# Designing a minibinder for a Turneriella parva helix-turn-helix protein

The starting design is an 80-residue minibinder that rests mainly its first and third helices against the target, a helix-turn-helix domain protein from Turneriella parva.

Target: MFSLQYGVDLICTVSRNSPINQKVRARIKALRGTHGLTQAELAERSGVDYKHIQLLEGKTAPSVRLDTLEKICLGFALKLHEFFDDPVFTHADRIAISGKTKTARK

Starting design: SLQEFLDQLVALILAMIQKVKAGKPREKALEEARRYFENYARENGIDIDDPEVKRWRRKFEEVLEGFYDSQAEKYGLSAS

Predicted starting complex, target first:
Amino acid sequence: MFSLQYGVDLICTVSRNSPINQKVRARIKALRGTHGLTQAELAERSGVDYKHIQLLEGKTAPSVRLDTLEKICLGFALKLHEFFDDPVFTHADRIAISGKTKTARK
Amino acid sequence: SLQEFLDQLVALILAMIQKVKAGKPREKALEEARRYFENYARENGIDIDDPEVKRWRRKFEEVLEGFYDSQAEKYGLSAS
């Protein structure tokens, strides 16, 4: 069991269509727009399957693996840490922190 | 499973990044992140001695280190 005394409730809130996943989706979409890329062009540059890019930017906002995210960042010529250095990730996401809102149905 | 574990690493990175922004010292934040990675891996039956898992731990640490260094550079506080 993970220890909750370190404030890692955010880690325990990862579920399908979580606020975290929605923020990752939004960051990818914004970067693609900034670079003027279609989803197909991003897939080509990153080496990530086109259907996978569609899924990651889709309504379900599934979790993204770190290796996949690294490839996507390479497609944007971004270092992986730069992906996370954006206001979308620093705004109040405490809504899902408490663990009582981390159930998949919520 | 290893797949579920890897799916959680992005969330773990985001959680650790928020601790950094709350003013936790770099060395302490990285130490906590490493311990949490190891504890989470063990609790999920992941062999932390597996070369692939070790590679992902290093990548996880590199992201957090890069984020810390980027924050210092961004504000010009420790651009030595």

The binder's Leu9, Val10, Ile13, Leu14, Ile17 and Val63 cover a hydrophobic surface around the target's Leu66 and Phe84, while its Ser70, Gln71 and Lys74 make polar contacts with the target's Asp85. All structures and outcomes here are computational predictions, not measurements.

Each variant edits the best binder so far, called the parent sequence, and is compared with it.

## Variant 1

Problem: What do Q3E in helix 1 and G66E in helix 3 do?

Solution: They are expected to enhance affinity, and both carry forward. Binder Gly66 made a backbone hydrogen bond to target His81; in a shifted pose, Glu66 packs against that histidine. Position 3 loses a faint contact with target Arg65. The added packing may help, but neither edit is isolated.

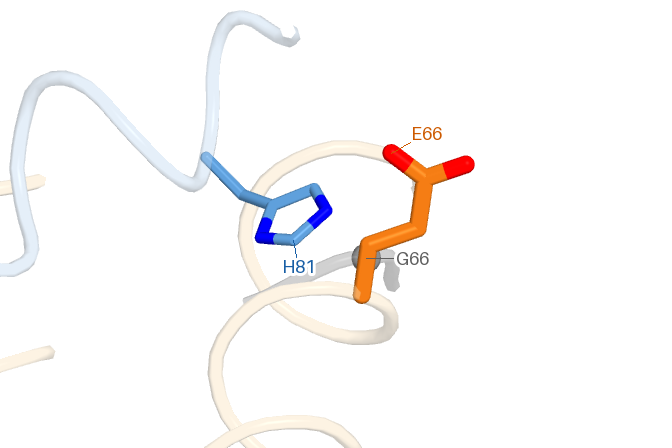
G66E beside target His81, with the old side chain gray, the new one orange and target residues blue. Only one of the repeated predictions is pictured each time, with dashes for its possible hydrogen bonds; only those that persist from model to model count as bonds in the text.

## Variant 2

Problem: How do V10I and Q18A, both in helix 1, fare?

Solution: The variant is less likely to bind, by the model, and is dropped. Binder Ile10 keeps valine's hydrophobic partners, but Ala18 cannot make glutamine's hydrogen bond to the backbone of target Phe89. That loss is a plausible cause, though the pose also moves.

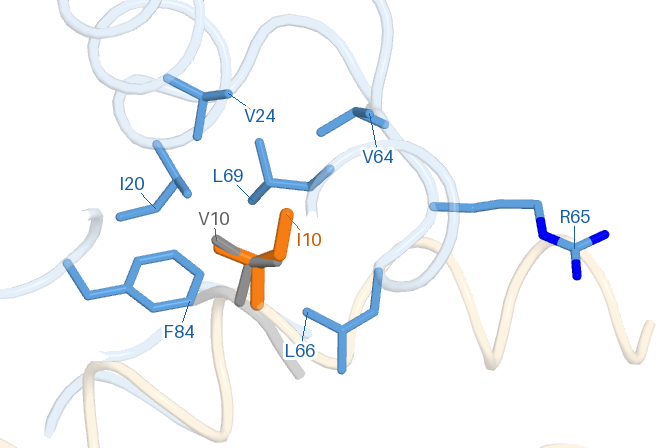
V10I among target Val64, Leu66, Leu69 and Phe84.

## Variant 3

Problem: What follows from combining L6V, I17L, Y40F and S70A?

Solution: A much weaker binder is expected, so the parent sequence stays. The original side chains touched target Arg65, Phe84, Leu10 and, faintly, His81, respectively. The variant has no reliably predicted placement, and no single edit can be blamed.

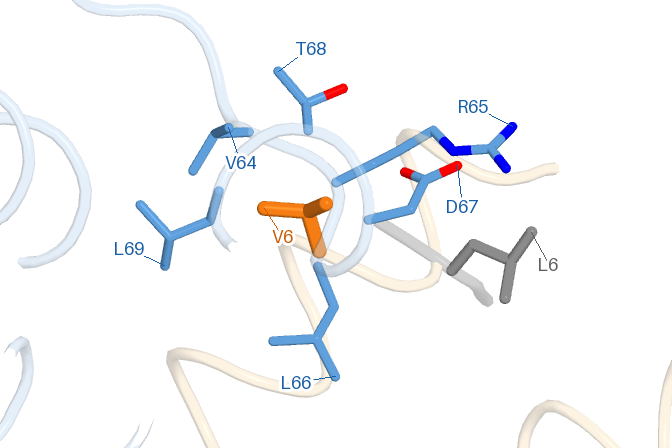
L6V near target Arg65 and Leu66, overlaid on the parent's pose.

## Variant 4

Problem: What happens with Q8N in helix 1 and F67L in helix 3?

Solution: The pair is expected to reduce affinity and is discarded. Binder Asn8 packs against target Val14, while position 67 trades target His81 for Phe84 and stays against Asp85. The pose shifts and binder Gln18 loses its hydrogen bond, which may contribute.

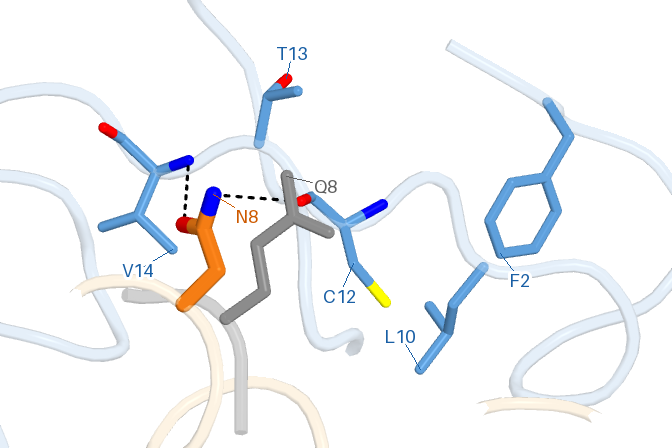
Q8N near target Leu10 and Val14.

## Variant 5

Problem: How does the binder respond to A11P, I13V, W56V and K59L?

Solution: It is more likely to bind, by the model, and becomes the parent sequence. In helix 3, Leu59 gives up lysine's salt bridge with target Glu70 but packs against target Leu66, Asp67, Glu70 and Leu80. The smaller Val56 keeps only target Asp67. In helix 1, Pro11 adds target Val14, and Val13 keeps its partners.

As the pose shifts, binder Glu52 pairs with target Arg65, though close to the like-charged Asp67. Broader nonpolar packing may explain the gain, but the four edits cannot be separated.

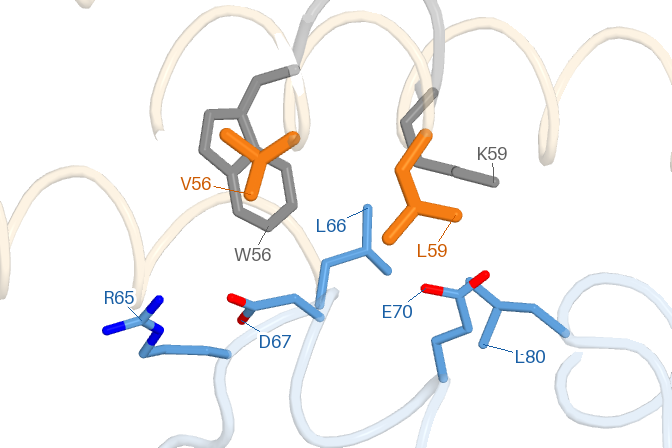
K59L and W56V facing target Leu66, Asp67, Glu70 and Leu80.

## Variant 6

Problem: Does D7E, a longer acid in helix 1, matter?

Solution: Predicted affinity is about the same, and the edit is not kept. Either acid rests against target Ser63, so the extra length appears to add nothing.

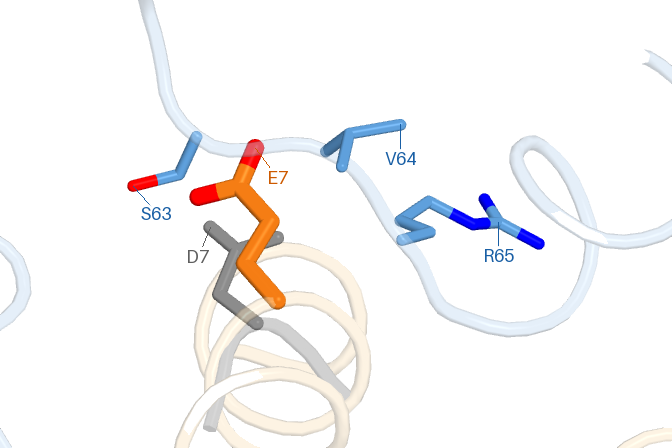
D7E beside target Ser63.

## Variant 7

Problem: What does E52Q, which removes a charge from helix 3, do?

Solution: The variant is about as likely to bind, by the model, and the parent sequence stands. Binder Gln52 loses the salt bridge with target Arg65 but also escapes the like charge of target Asp67. The two effects may cancel.

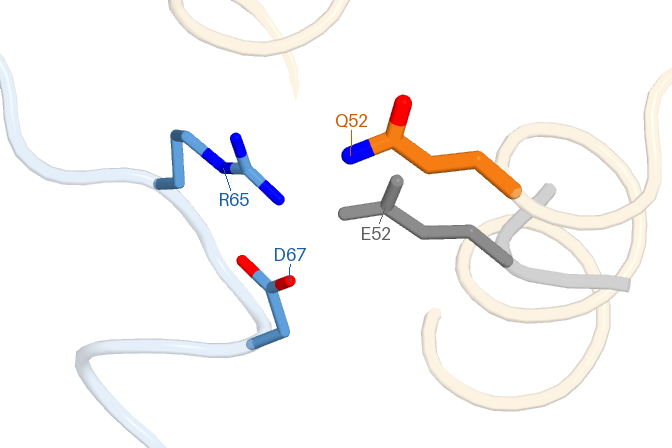
E52Q near target Arg65 and Asp67.

## Variant 8

Problem: What is the effect of L14A in helix 1?

Solution: It is expected to reduce affinity and is rejected. Binder Ala14 still touches target Ile20 and Phe84 but no longer reaches Phe89, suggesting that this hydrophobic site needs leucine's bulk. The pose also shifts, breaking a salt bridge between binder Arg55 and target Asp67.

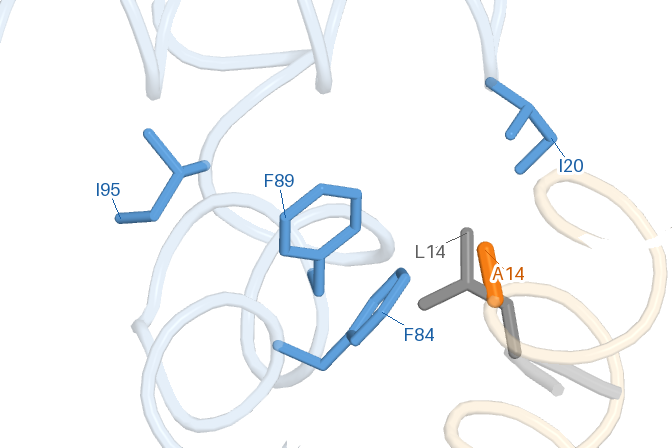
L14A among target Ile20, Phe84 and Phe89.

## Variant 9

Problem: What comes of D7E, V10I, E43A and K54Q together?

Solution: An equally strong binder is expected, roughly, and none is retained. Binder Ile10 adds target Leu69, Glu7 stays on target Ser63, and positions 43 and 54 remain off the interface. Isoleucine's tolerance here points toward Q18A as the problem in variant 2.

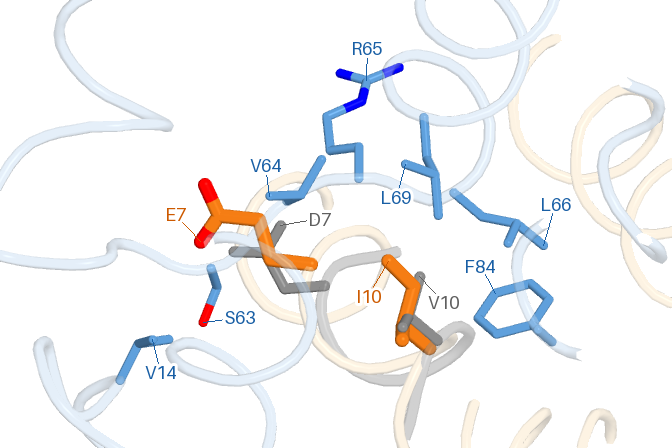
V10I and D7E near target Ser63, Val64, Leu66 and Leu69.

## Variant 10

Problem: How does V63T, which adds a hydroxyl to helix 3, fare?

Solution: Little change in affinity is expected, so valine stays. Threonine has a similar branched shape, which probably lets it keep packing against target Leu80, His81 and Phe84 as the pose moves.

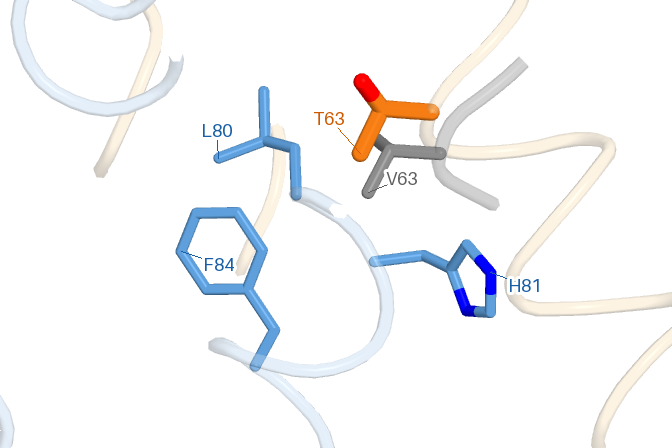
V63T against target Leu80, His81 and Phe84.

## Variant 11

Problem: What do E4Y in helix 1 and Q71V in helix 3 do?

Solution: The variant is far less likely to bind, by the model, and is dropped. Binder Glu4 had no stable contact, whereas Gln71 hydrogen-bonded to target Asp85, as valine's side chain cannot. Q71V is the likelier culprit, but it is not isolated and the variant's placement is uncertain.

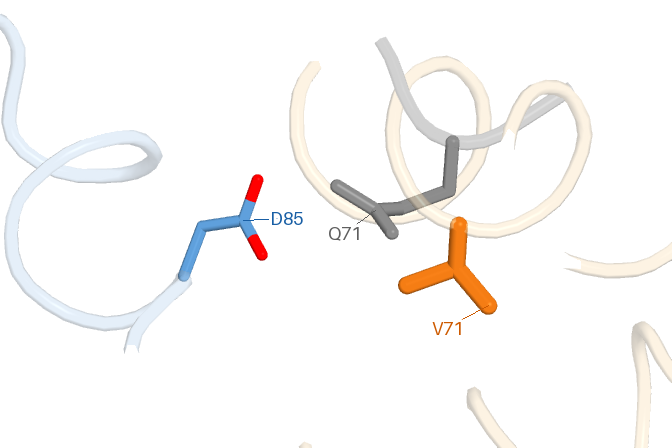
Q71V beside target Asp85.

## Variant 12

Problem: What results from A15E in helix 1 with E66D in helix 3?

Solution: Expected affinity holds about level, and neither edit is adopted. Binder Glu15 loses alanine's contact with target Ile95, while Asp66 still packs against target His81. Binder Arg55 again loses its salt bridge, so that loss alone probably does not explain variant 8.

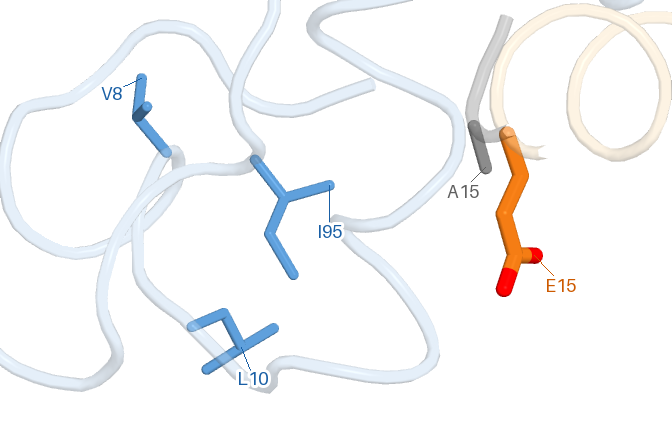
A15E near target Leu10 and Ile95.

## Variant 13

Problem: Does L9I, a swap of isomers in helix 1, make a difference?

Solution: The variant is expected to be a stronger binder and becomes the parent sequence. Both side chains pack against target Leu66, and binder Leu59 loses target Leu80. Isoleucine may fit more snugly, but the contacts do not explain the gain.

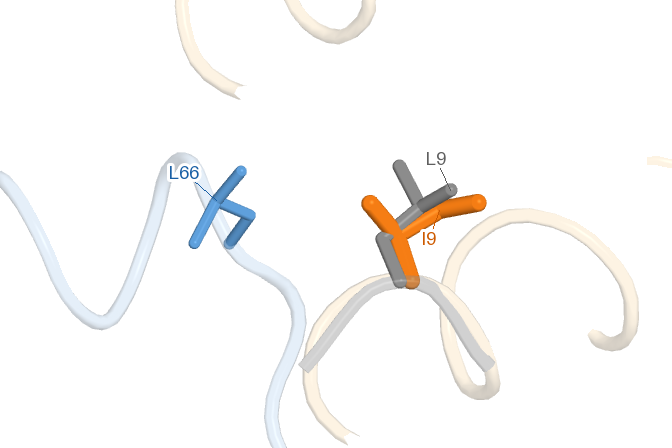
L9I beside target Leu66, with the old binder overlaid on the new pose.

## Variant 14

Problem: What does K54Q in helix 3 do alone?

Solution: By the model, binding is about as likely as before, and lysine stays. Neither side chain holds a target contact. In the shifted pose, binder Tyr36 leaves target Tyr6 at no evident cost.

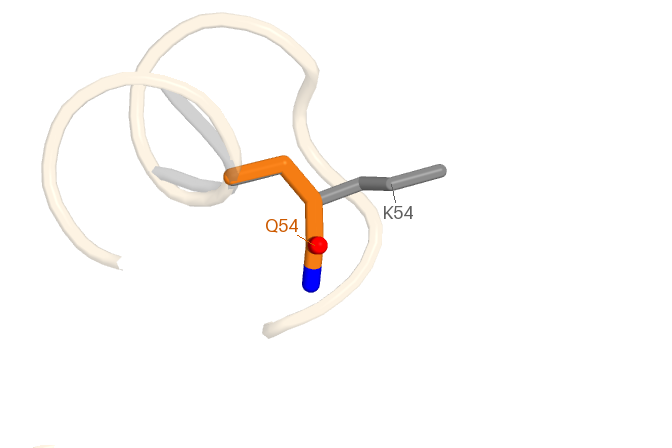
K54Q, with the old binder overlaid on the new pose and no target residue near enough to draw.

## Variant 15

Problem: What does F67L in helix 3 do alone?

Solution: It is expected to reduce affinity sharply and is discarded. Binder Phe67 lay against target Asp85, whereas Leu67 meets target His81. Helix 1 also resettles: its Val10 and Val13 lose target Leu66, which its Leu6 now contacts. The aromatic ring may hold the whole binder in position, consistent with variant 4.

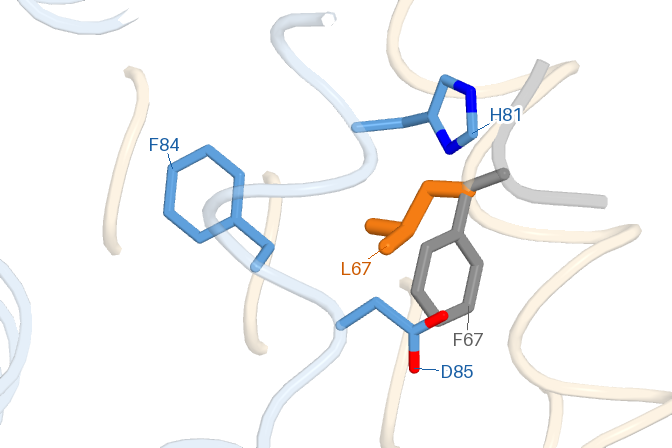
F67L near target His81, Phe84 and Asp85.

## Variant 16

Problem: How does S70N in helix 3 compare?

Solution: No real change in affinity is expected, so serine remains. Binder Asn70 packs against target His81, which serine only grazed, while binder Tyr36 loses target Tyr6. The closer contact brings no evident net benefit.

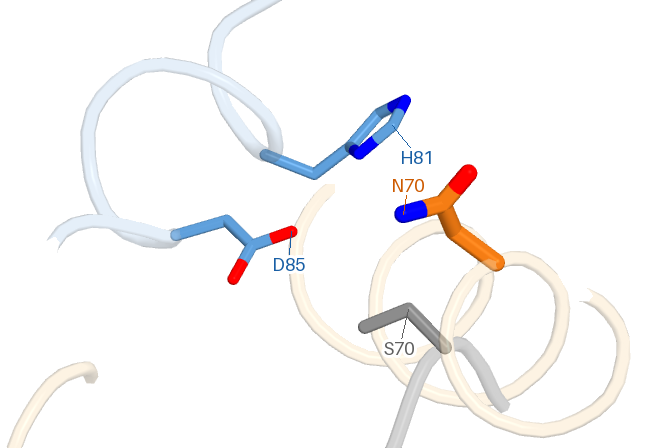
S70N near target His81 and Asp85.

## Variant 17

Problem: What happens when E66Q removes a charge from helix 3?

Solution: The variant is expected to bind about as strongly, and the parent sequence stands. Binder Gln66 packs against target His81 as glutamate did, suggesting that this contact does not depend on charge.

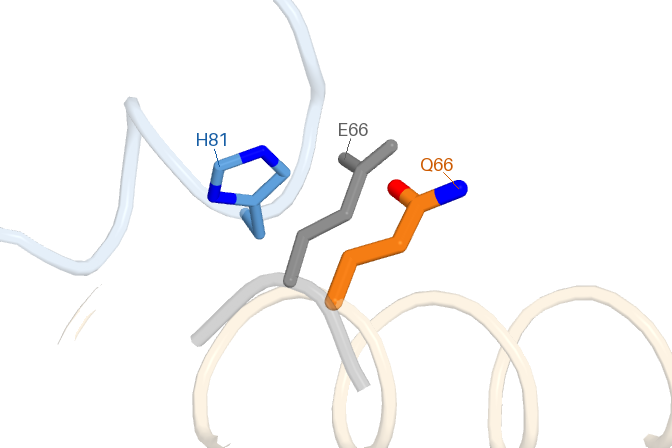
E66Q beside target His81.

## What this target wants from a binder

The best design is variant 13, carrying Q3E, L9I, A11P, I13V, W56V, K59L and G66E. It has a confidently modelled interface and is expected to be a much stronger binder than the start.

Final design: SLEEFLDQIVPLVLAMIQKVKAGKPREKALEEARRYFENYARENGIDIDDPEVKRVRRLFEEVLEEFYDSQAEKYGLSAS

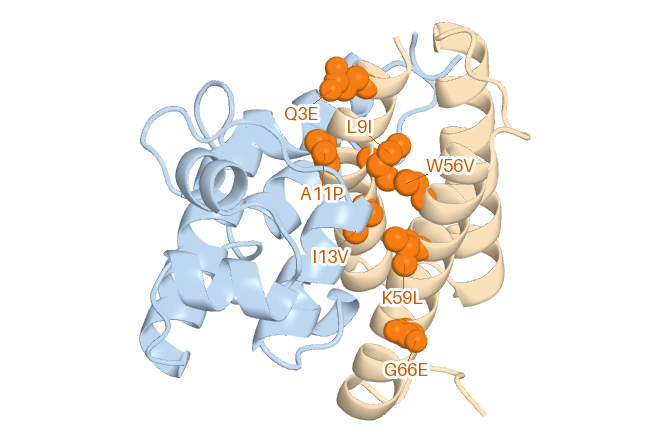
The final complex, with the target pale blue, the binder pale orange and side chains that differ from the start as orange spheres.

The predictions favor a hydrophobic face on binder helix 1, with Ile9, Val10, Val13, Leu14 and Ile17 covering target Leu66, Phe84 and their neighbors. Isoleucine is preferred to leucine at position 9, and position 14 appears to need enough bulk to reach target Phe89.

On binder helix 3, they favor aromatic Phe67 and accept valine or threonine at 63. Position 66 accepts glutamate, glutamine or aspartate against target His81. Val56 and Leu59 belong to the favored design, though their benefit is seen only within a group of edits.

Around this core, the predictions favor keeping the binder's polar partners: Gln18 for the backbone of target Phe89, and Gln71 and Lys74 for target Asp85. The glutamines are only edited in pairs, and Lys74 is untested. Binder positions 7, 52, 54 and 70 tolerate the conservative changes tried. The edits to avoid most clearly are F67L and L14A, followed, less certainly, by those that strip the hydrogen bonds from positions 18 and 71.